The starting design is a 63-residue minibinder that lays its first strand alongside a strand of its target, protein ygaD from Glaciecola, and rests a helix against the neighbouring surface. All structures here, and all verdicts on whether a change helps or harms binding, come from computation rather than measurement.

Target sequence: MQNLNAKSAGVLARTLGEELLAKDKKVASVESCTGGGVAFAITEVAGSSQWFEKSWVTYSNQAKNEEVGVSVATLATFGAVSSEVVREMAEGGLHKSGADLCVSISGIAGPGGGTASKPVGLVWFAIAVMSRGVDPELVKKIDTLHSKNAANKPSNQIHTRCFSRCFSGDRQQVREQAINLALKELIISLVNM

Starting binder: MNITLTASVEEKDGETIYKISVIIRDGPHDEPLAQFDFETTDEEEYERMYDKAFKITMDLANR

Backbone model:
């Protein structure tokens, strides 16, 4: 595996794009505390429109619900900075964009907003990957034969990785580290697809 | 099928606890069909287990 830990956002975005093009895959993102920084890094790469589908900046809880379908109950129960919310953000973004991968990011960049259990610098991530383990031609044949029984249809599978880091530094440094980690972890998920 | 692999790090009583969770569901909002949880204070053990869980769960999702 390449050592991705020391690479800049620009290098990571170019590497991600090369891998996506090679595999004929597309990526989407659902950002909050990073404010569009992942999308910015991606779109600095010339030709990124060939492999970058869509991004949302769902900065408020209402936007998370309205734009990518994060449930109100999940937000109320776990808070926006949680594994549960980033899972729903990433999976919602995956479905609504039609991309093959979607990364989501929700965290506390500071200087305020932290608590004892969720300190400043805490950022949650999820990467949802669509597995298309079913031949589309087979799905069409099954639909013809089983029009009334959808339970027998093959279905796509989704793998979602959720993880967190507590980054040190000021607001800008937390955001920059989160952007870099999101890009790095997208590459890792992609090469394992 | 929907597979969720969650990895987190907690601090409790001055000790670092590494946690891994795998949840398998039919749909994204369904009750879990299966769940596996693992925790350790040993970072090297955590890294090995995470790598295994990631590879196994990705392989399962691709079938």
């Amino acid at each position: 595996m390449q050592n991705l830990n020391a690479k800049s956002a620009g290098v990571l975005a170019r590497t991600l794009g090369e891998e996506l093009l090679a595999k004929d895959k597309k990526v989407a993102s659902v950002e909050s505390c990073t404010g569009g920084g992942v999308a910015f890094a991606i779109t600095e790469v010339a030709g990124s429109s060939q492999w970058f589908e869509k991004s949302w900046v769902t900065y408020s809880n209402q936007a998370k619900n309205e734009e990518v379908g994060v449930s109100v109950a999940t937000l109320a129960t776990f808070g926006a900075v949680s594994s549960e919310v980033v899972r729903e953000m990433a999976e919602g973004g995956l479905h609504k964009s039609g991309a093959d991968l979607c990364v989501s990011i929700s965290g506390i960049a500071g200087p305020g907003g932290g608590t004892a259990s969720k300190p400043v610098g805490l950022v949650w991530f999820a990467i949802a990957v669509m597995s298309r383990g079913v031949d589309p031609e087979l799905v069409k044949k099954i639909d013809t034969l089983h029009s009334k029984n959808a339970a027998n249809k093959p279905s796509n599978q989704i793998h979602t990785r959720c993880f967190s880091r507590c980054f040190s530094g000021d607001r800008q440094q937390v955001r920059e580290q989160a952007i870099n980690l999101a890009l790095k972890e997208l590459i890792i998920s992609l090469v394992n697809m | 099928m929907n597979i969720t692999l969650t990895a987190s790090v907690e601090e409790k009583d001055g000790e670092t606890i590494y946690k891994i969770s795998v949840i398998i569901r039919d749909g994204p909002h369904d009750e879990p069909l299966a769940q596996f949880d693992f925790e350790t204070t040993d970072e090297e053990e955590y890294e090995r287990m995470y790598d295994k869980a990631f590879k196994i769960t990705m392989d399962l999702a691709n079938r």

Binder residues M1, I3, L5 and A7 form backbone hydrogen bonds with target I158, T160 and C162, extending the target's sheet. From the binder helix, Y50, F54, T57 and M58 reach the target patch around H159, R161 and N192. Each mutant is compared with the template, meaning the best design so far.

## Mutant 1: P28->E/T57->G

Engineered into the template, P28->E/T57->G is predicted to loosen binding greatly. In a binder loop, E28 keeps proline's backbone hydrogen bond to target R87 but brings a negative charge against target E91. In the helix, G57 loses threonine's hydrogen bond to target H159. Charge repulsion, the lost bond and glycine's poor helix propensity could all contribute.

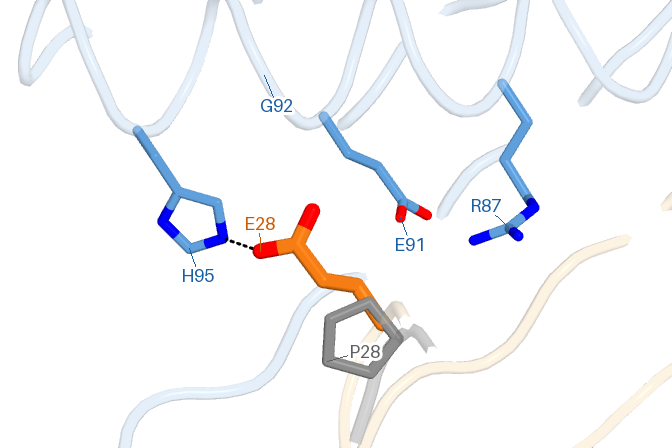
P28->E beside target R87, E91 and H95, with the old side chain gray, the new one orange and target residues blue. Throughout, dashed lines are the polar contacts of just the one model drawn; the description keeps to bonds found in a majority of the models.

## Mutant 2: F54->L/T57->Q

For the helix mutant F54->L/T57->Q, predicted binding is sharply diminished. The binder's F54 ring lies against target H159, R161, I188 and N192, whereas leucine only grazes R161 and N192. Q57 trades the hydrogen bond to H159 for one to the target's T160 backbone. The smaller leucine probably underfills its site, though either substitution may be at fault.

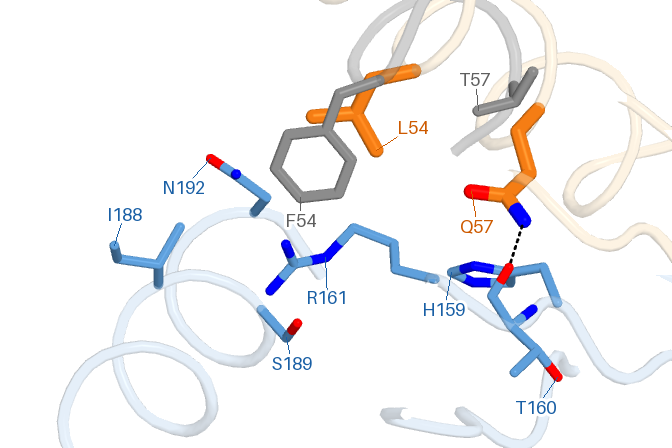
F54->L/T57->Q near target H159, T160, R161, I188 and N192.

## Mutant 3: L5->S

Adding L5->S to the binder should make binding much weaker, by prediction. Serine keeps the strand's backbone bonds to target T160 and C162 but loses leucine's contact with R161. Binder F54 and T57 also lose touch with target H159. This suggests that leucine both covers the target and supports the binder helix, which a small polar side chain cannot do.

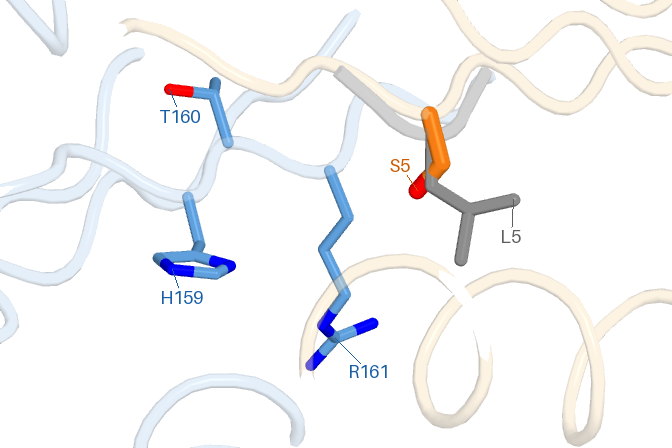
L5->S opposite target H159, T160 and R161.

## Mutant 4: F54->M

Due to F54->M, the modelled interaction is badly undermined. Of the target residues that phenylalanine touches, methionine retains only R161, and binder M58 slips off target M193. Hydrophobicity alone seems insufficient: a flexible chain does not reproduce the broad face of a ring.

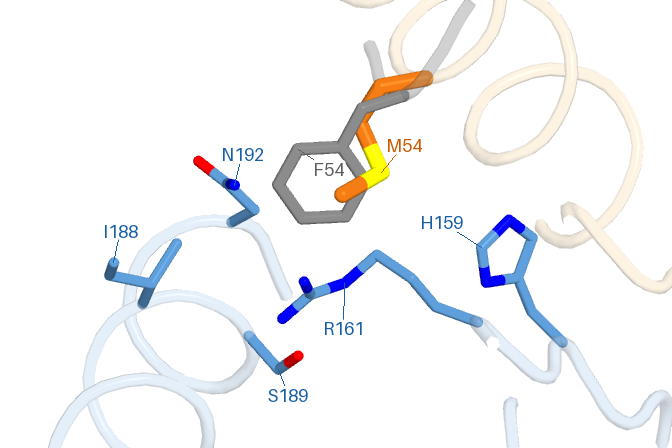
F54->M among target H159, R161, I188 and N192.

## Mutant 5: L5->I/A7->E

Consider L5->I/A7->E, both in the binder's first strand. Relative to the template, predicted affinity is greatly lowered. Backbone pairing survives, and E7 gains a salt bridge to target R161 and contact with F163. However, I5 no longer reaches R161, and binder F54 loses H159, R161 and N192. Either substitution might displace the ring, and the salt bridge apparently cannot compensate.

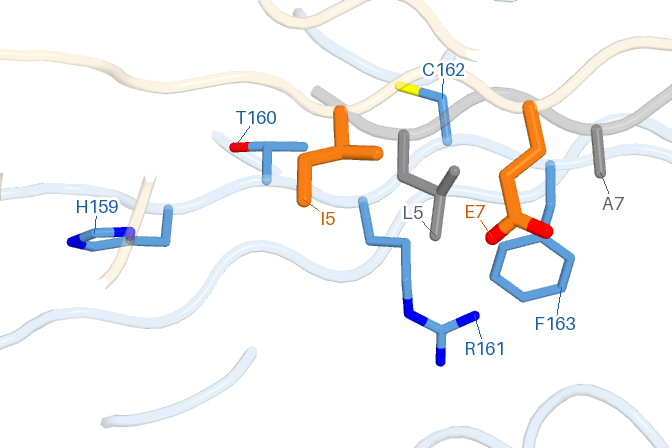
L5->I/A7->E along the target strand from H159 to F163.

## Mutant 6: N2->Y

Relative to the template, N2->Y is predicted to favor complex formation. Near the start of the binder strand, asparagine offers just a hydrogen bond to target E91. Tyrosine instead lies against E91 and I158 and hydrogen-bonds to H95, while binder H29 gains contact with target E88. A ring with a polar tip plausibly suits this partly nonpolar, partly polar site. Y2 joins the template.

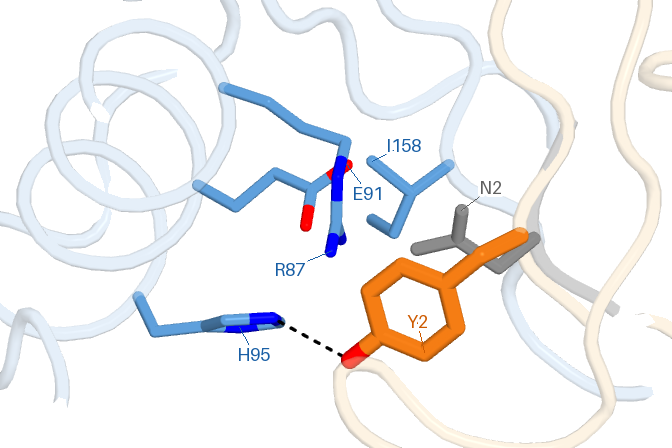
N2->Y beside target E91, H95 and I158.

## Mutant 7: F54->Y

Engineered into this template, F54->Y loosens predicted binding considerably. The ring still meets target H159, R161 and N192 but leaves I188. Binder L5 also loses target R161, and M58 loses M193. In this setting, the added hydroxyl may shift the ring without finding a hydrogen-bond partner on the target.

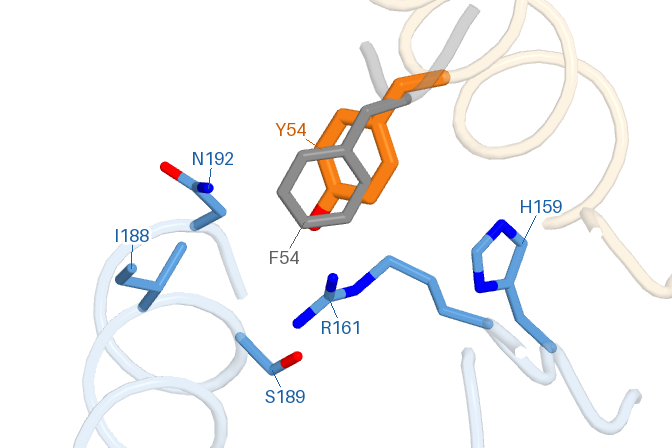
F54->Y among target H159, R161, I188 and N192.

## Mutant 8: Y2->H/F54->N

For mutant Y2->H/F54->N, computed binding is severely diminished. H2 still touches target I158 but gives up tyrosine's contact with E91 and bond to H95. The small, polar N54 only skims target H159, R161 and N192. Both sites lose coverage, so the cost cannot be assigned to either alone.

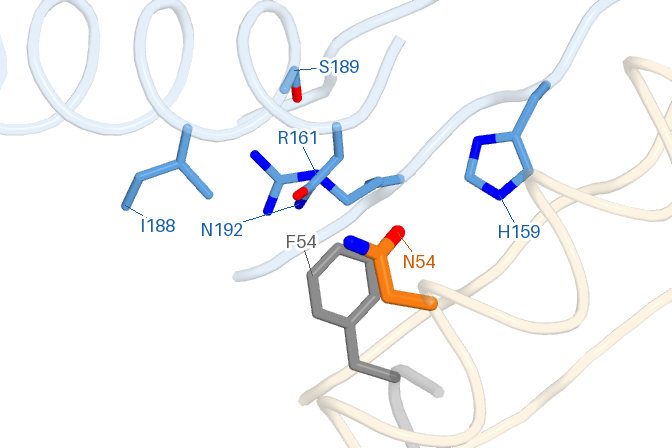
F54->N near target H159, R161, I188 and N192.

## Mutant 9: P28->F/L60->H

Adding P28->F/L60->H to the binder is expected to make binding weaker. Loop residue F28 keeps the backbone bond to target R87 and spreads over E88, E91 and G92. In the helix, L60 hardly reaches target Q157, while H60 meets D135. Meanwhile, binder L5 and Y50 both lose target R161. New peripheral contacts may be coming at the expense of central ones.

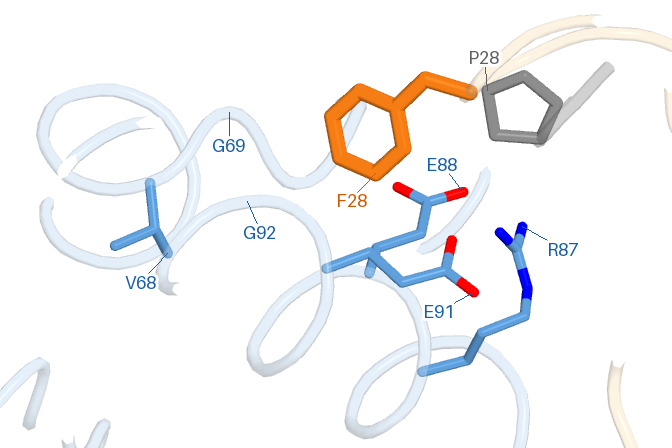
P28->F beside target R87, E88, E91 and G92.

## Mutant 10: A7->S/A61->F

Due to A7->S/A61->F, the predicted interaction is reinforced. S7 makes the same backbone bond to target C162 as alanine. Near the end of the binder helix, A61 touches only target H159, but F61 nestles among V129, M130, S131, Q157, I158, H159 and M193, with a backbone bond to Q157. Filling this largely nonpolar site is a plausible explanation, although the substitutions are not tested separately. Both enter the template.

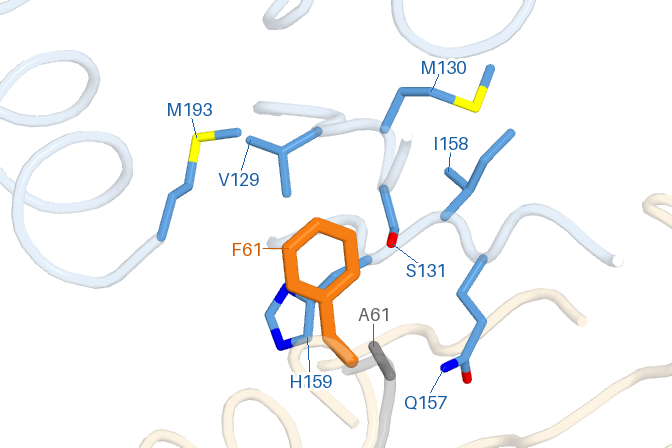
A61->F surrounded by target V129, M130, S131, Q157, I158, H159 and M193.

## Mutant 11: H29->Y/F54->Y

Consider H29->Y/F54->Y. Relative to the template, predicted affinity is neither appreciably raised nor lowered. Loop residue Y29 keeps histidine's contact with target E88, adds S71 and hydrogen-bonds to the G69 backbone. Y54 again leaves target I188 but now hydrogen-bonds to R161, while binder L5 and M58 lose contacts. Gains and losses may cancel, and the template stays unchanged.

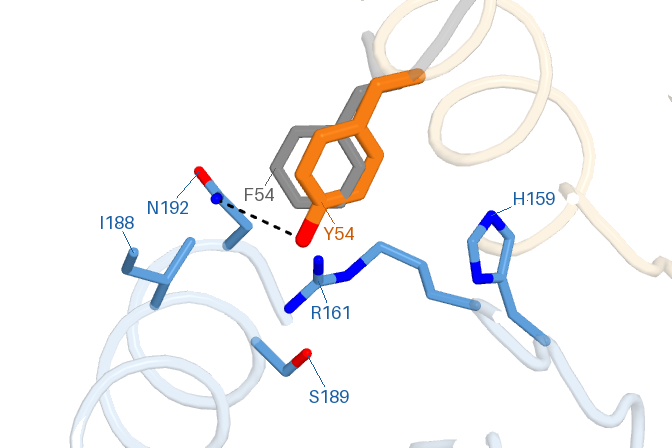
F54->Y on the updated template, near target H159, R161, I188 and N192.

## Mutant 12: I3->V/F54->H

Relative to the template, I3->V/F54->H seems to disfavor complex formation in the prediction. Valine preserves isoleucine's strand pairing and its contact with target H159. H54 retains only target N192, and binder L5 and Y50 lose R161. The contacts point toward the smaller, more polar ring at 54, but a cost from valine is not excluded.

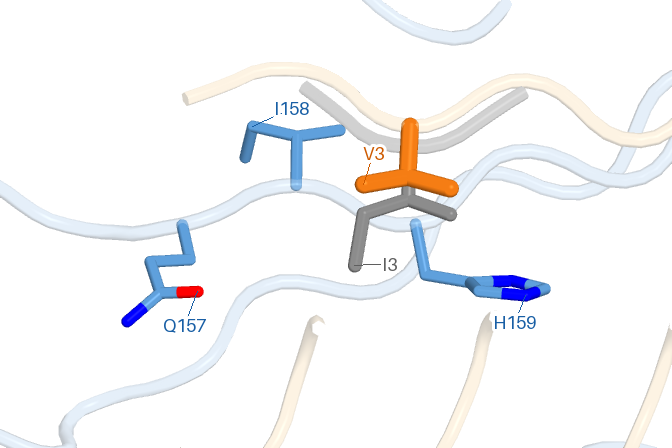
I3->V opposite target Q157, I158 and H159.

## Mutant 13: F61->R

Engineered into the template, F61->R is predicted to loosen binding drastically. Arginine finds no lasting contact with the target, and the binder shifts, with M1 losing target N156 and Q157 and I3 losing H159. A long, charged side chain presumably cannot settle between target V129 and M193. This supports reading F61 as an anchor.

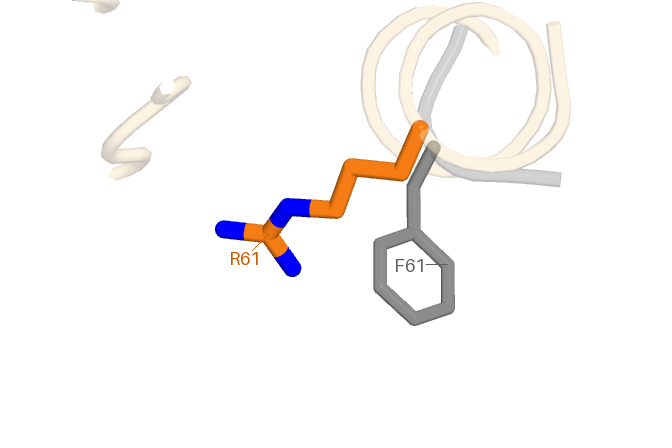
F61->R, with the old binder laid onto the new pose and no target residue close enough to draw.

## Mutant 14: S7->D

For mutant S7->D, predicted binding is essentially preserved. Aspartate, like serine, joins the target only through the backbone bond to C162, and it forms no salt bridge to R161. This strand position seems to accept small side chains of differing chemistry. The template keeps S7.

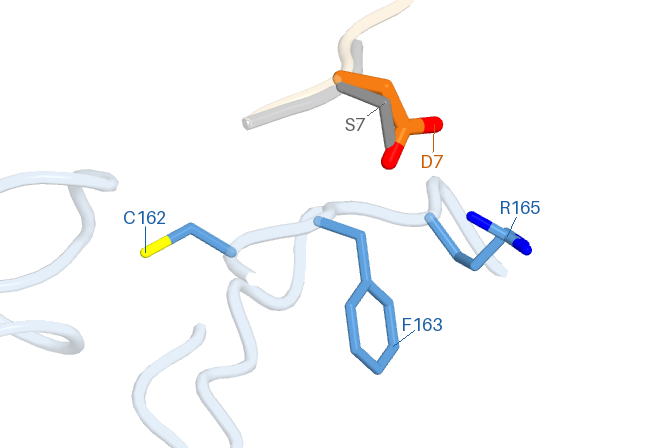
S7->D near target C162, F163 and R165.

## Mutant 15: F54->Y

Adding F54->Y alone to the current template should leave predicted binding about the same. Tyrosine loses target I188 and hydrogen-bonds to R161, while binder L5 and Y50 lose R161. The same substitution is very costly in mutant 7, before S7 and F61 are present. The hydroxyl's new bond or anchoring by F61 might explain the tolerance, but the contacts do not settle it. The template keeps F54.

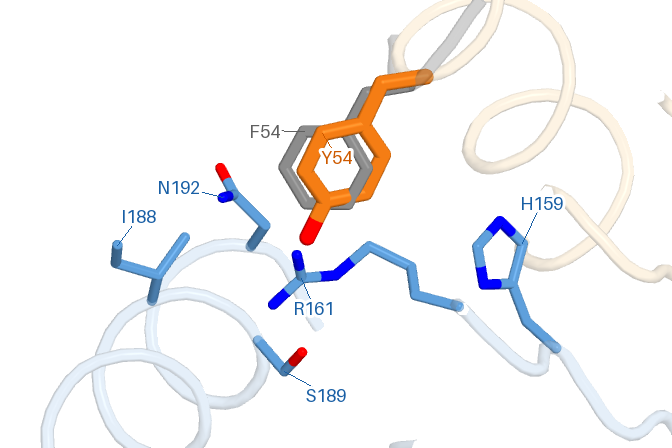
F54->Y as a single substitution, beside target H159, R161, I188 and N192.

## The resulting design

The best design is mutant 10, which carries N2->Y/A7->S/A61->F. It is predicted to bind better than the starting design, with a confidently modelled interface.

Final binder: MYITLTSSVEEKDGETIYKISVIIRDGPHDEPLAQFDFETTDEEEYERMYDKAFKITMDLFNR

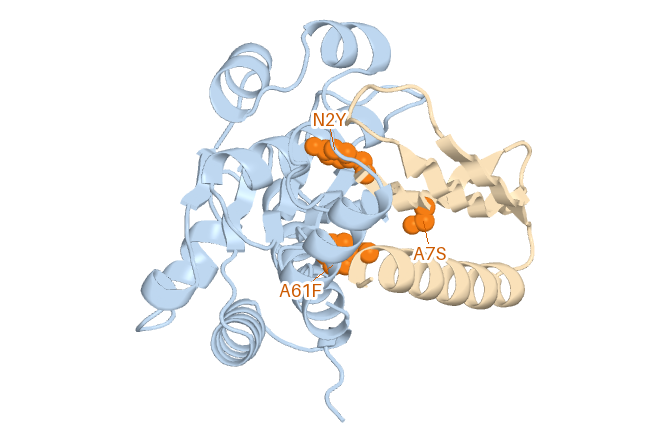
The final complex, with the target pale blue, the binder pale orange and side chains that differ from the start as orange spheres.

## What the target wants

The predictions favor a binder strand that pairs with the target backbone from N156 to C162, supported by large side chains. They favor tyrosine at binder position 2, reaching target E91, H95 and I158, and leucine at 5, against R161. Position 7 works through its backbone and tolerates small residues.

On the binder helix, they favor aromatic rings at 54, over target H159, R161, I188 and N192, and at 61, in the site bordered by V129, H159 and M193. Phenylalanine is the safest choice at both, with tyrosine tolerated at 54 only in the template carrying S7 and F61. Binder Y50, T57 and M58 complete this face.

The predictions argue against serine at 5, arginine at 61, and non-aromatic or smaller side chains at 54. Replacing P28 or T57 also fares poorly, though only in double mutants. Above all, avoid adding a salt bridge or peripheral contact at the cost of the packing around target H159 and R161.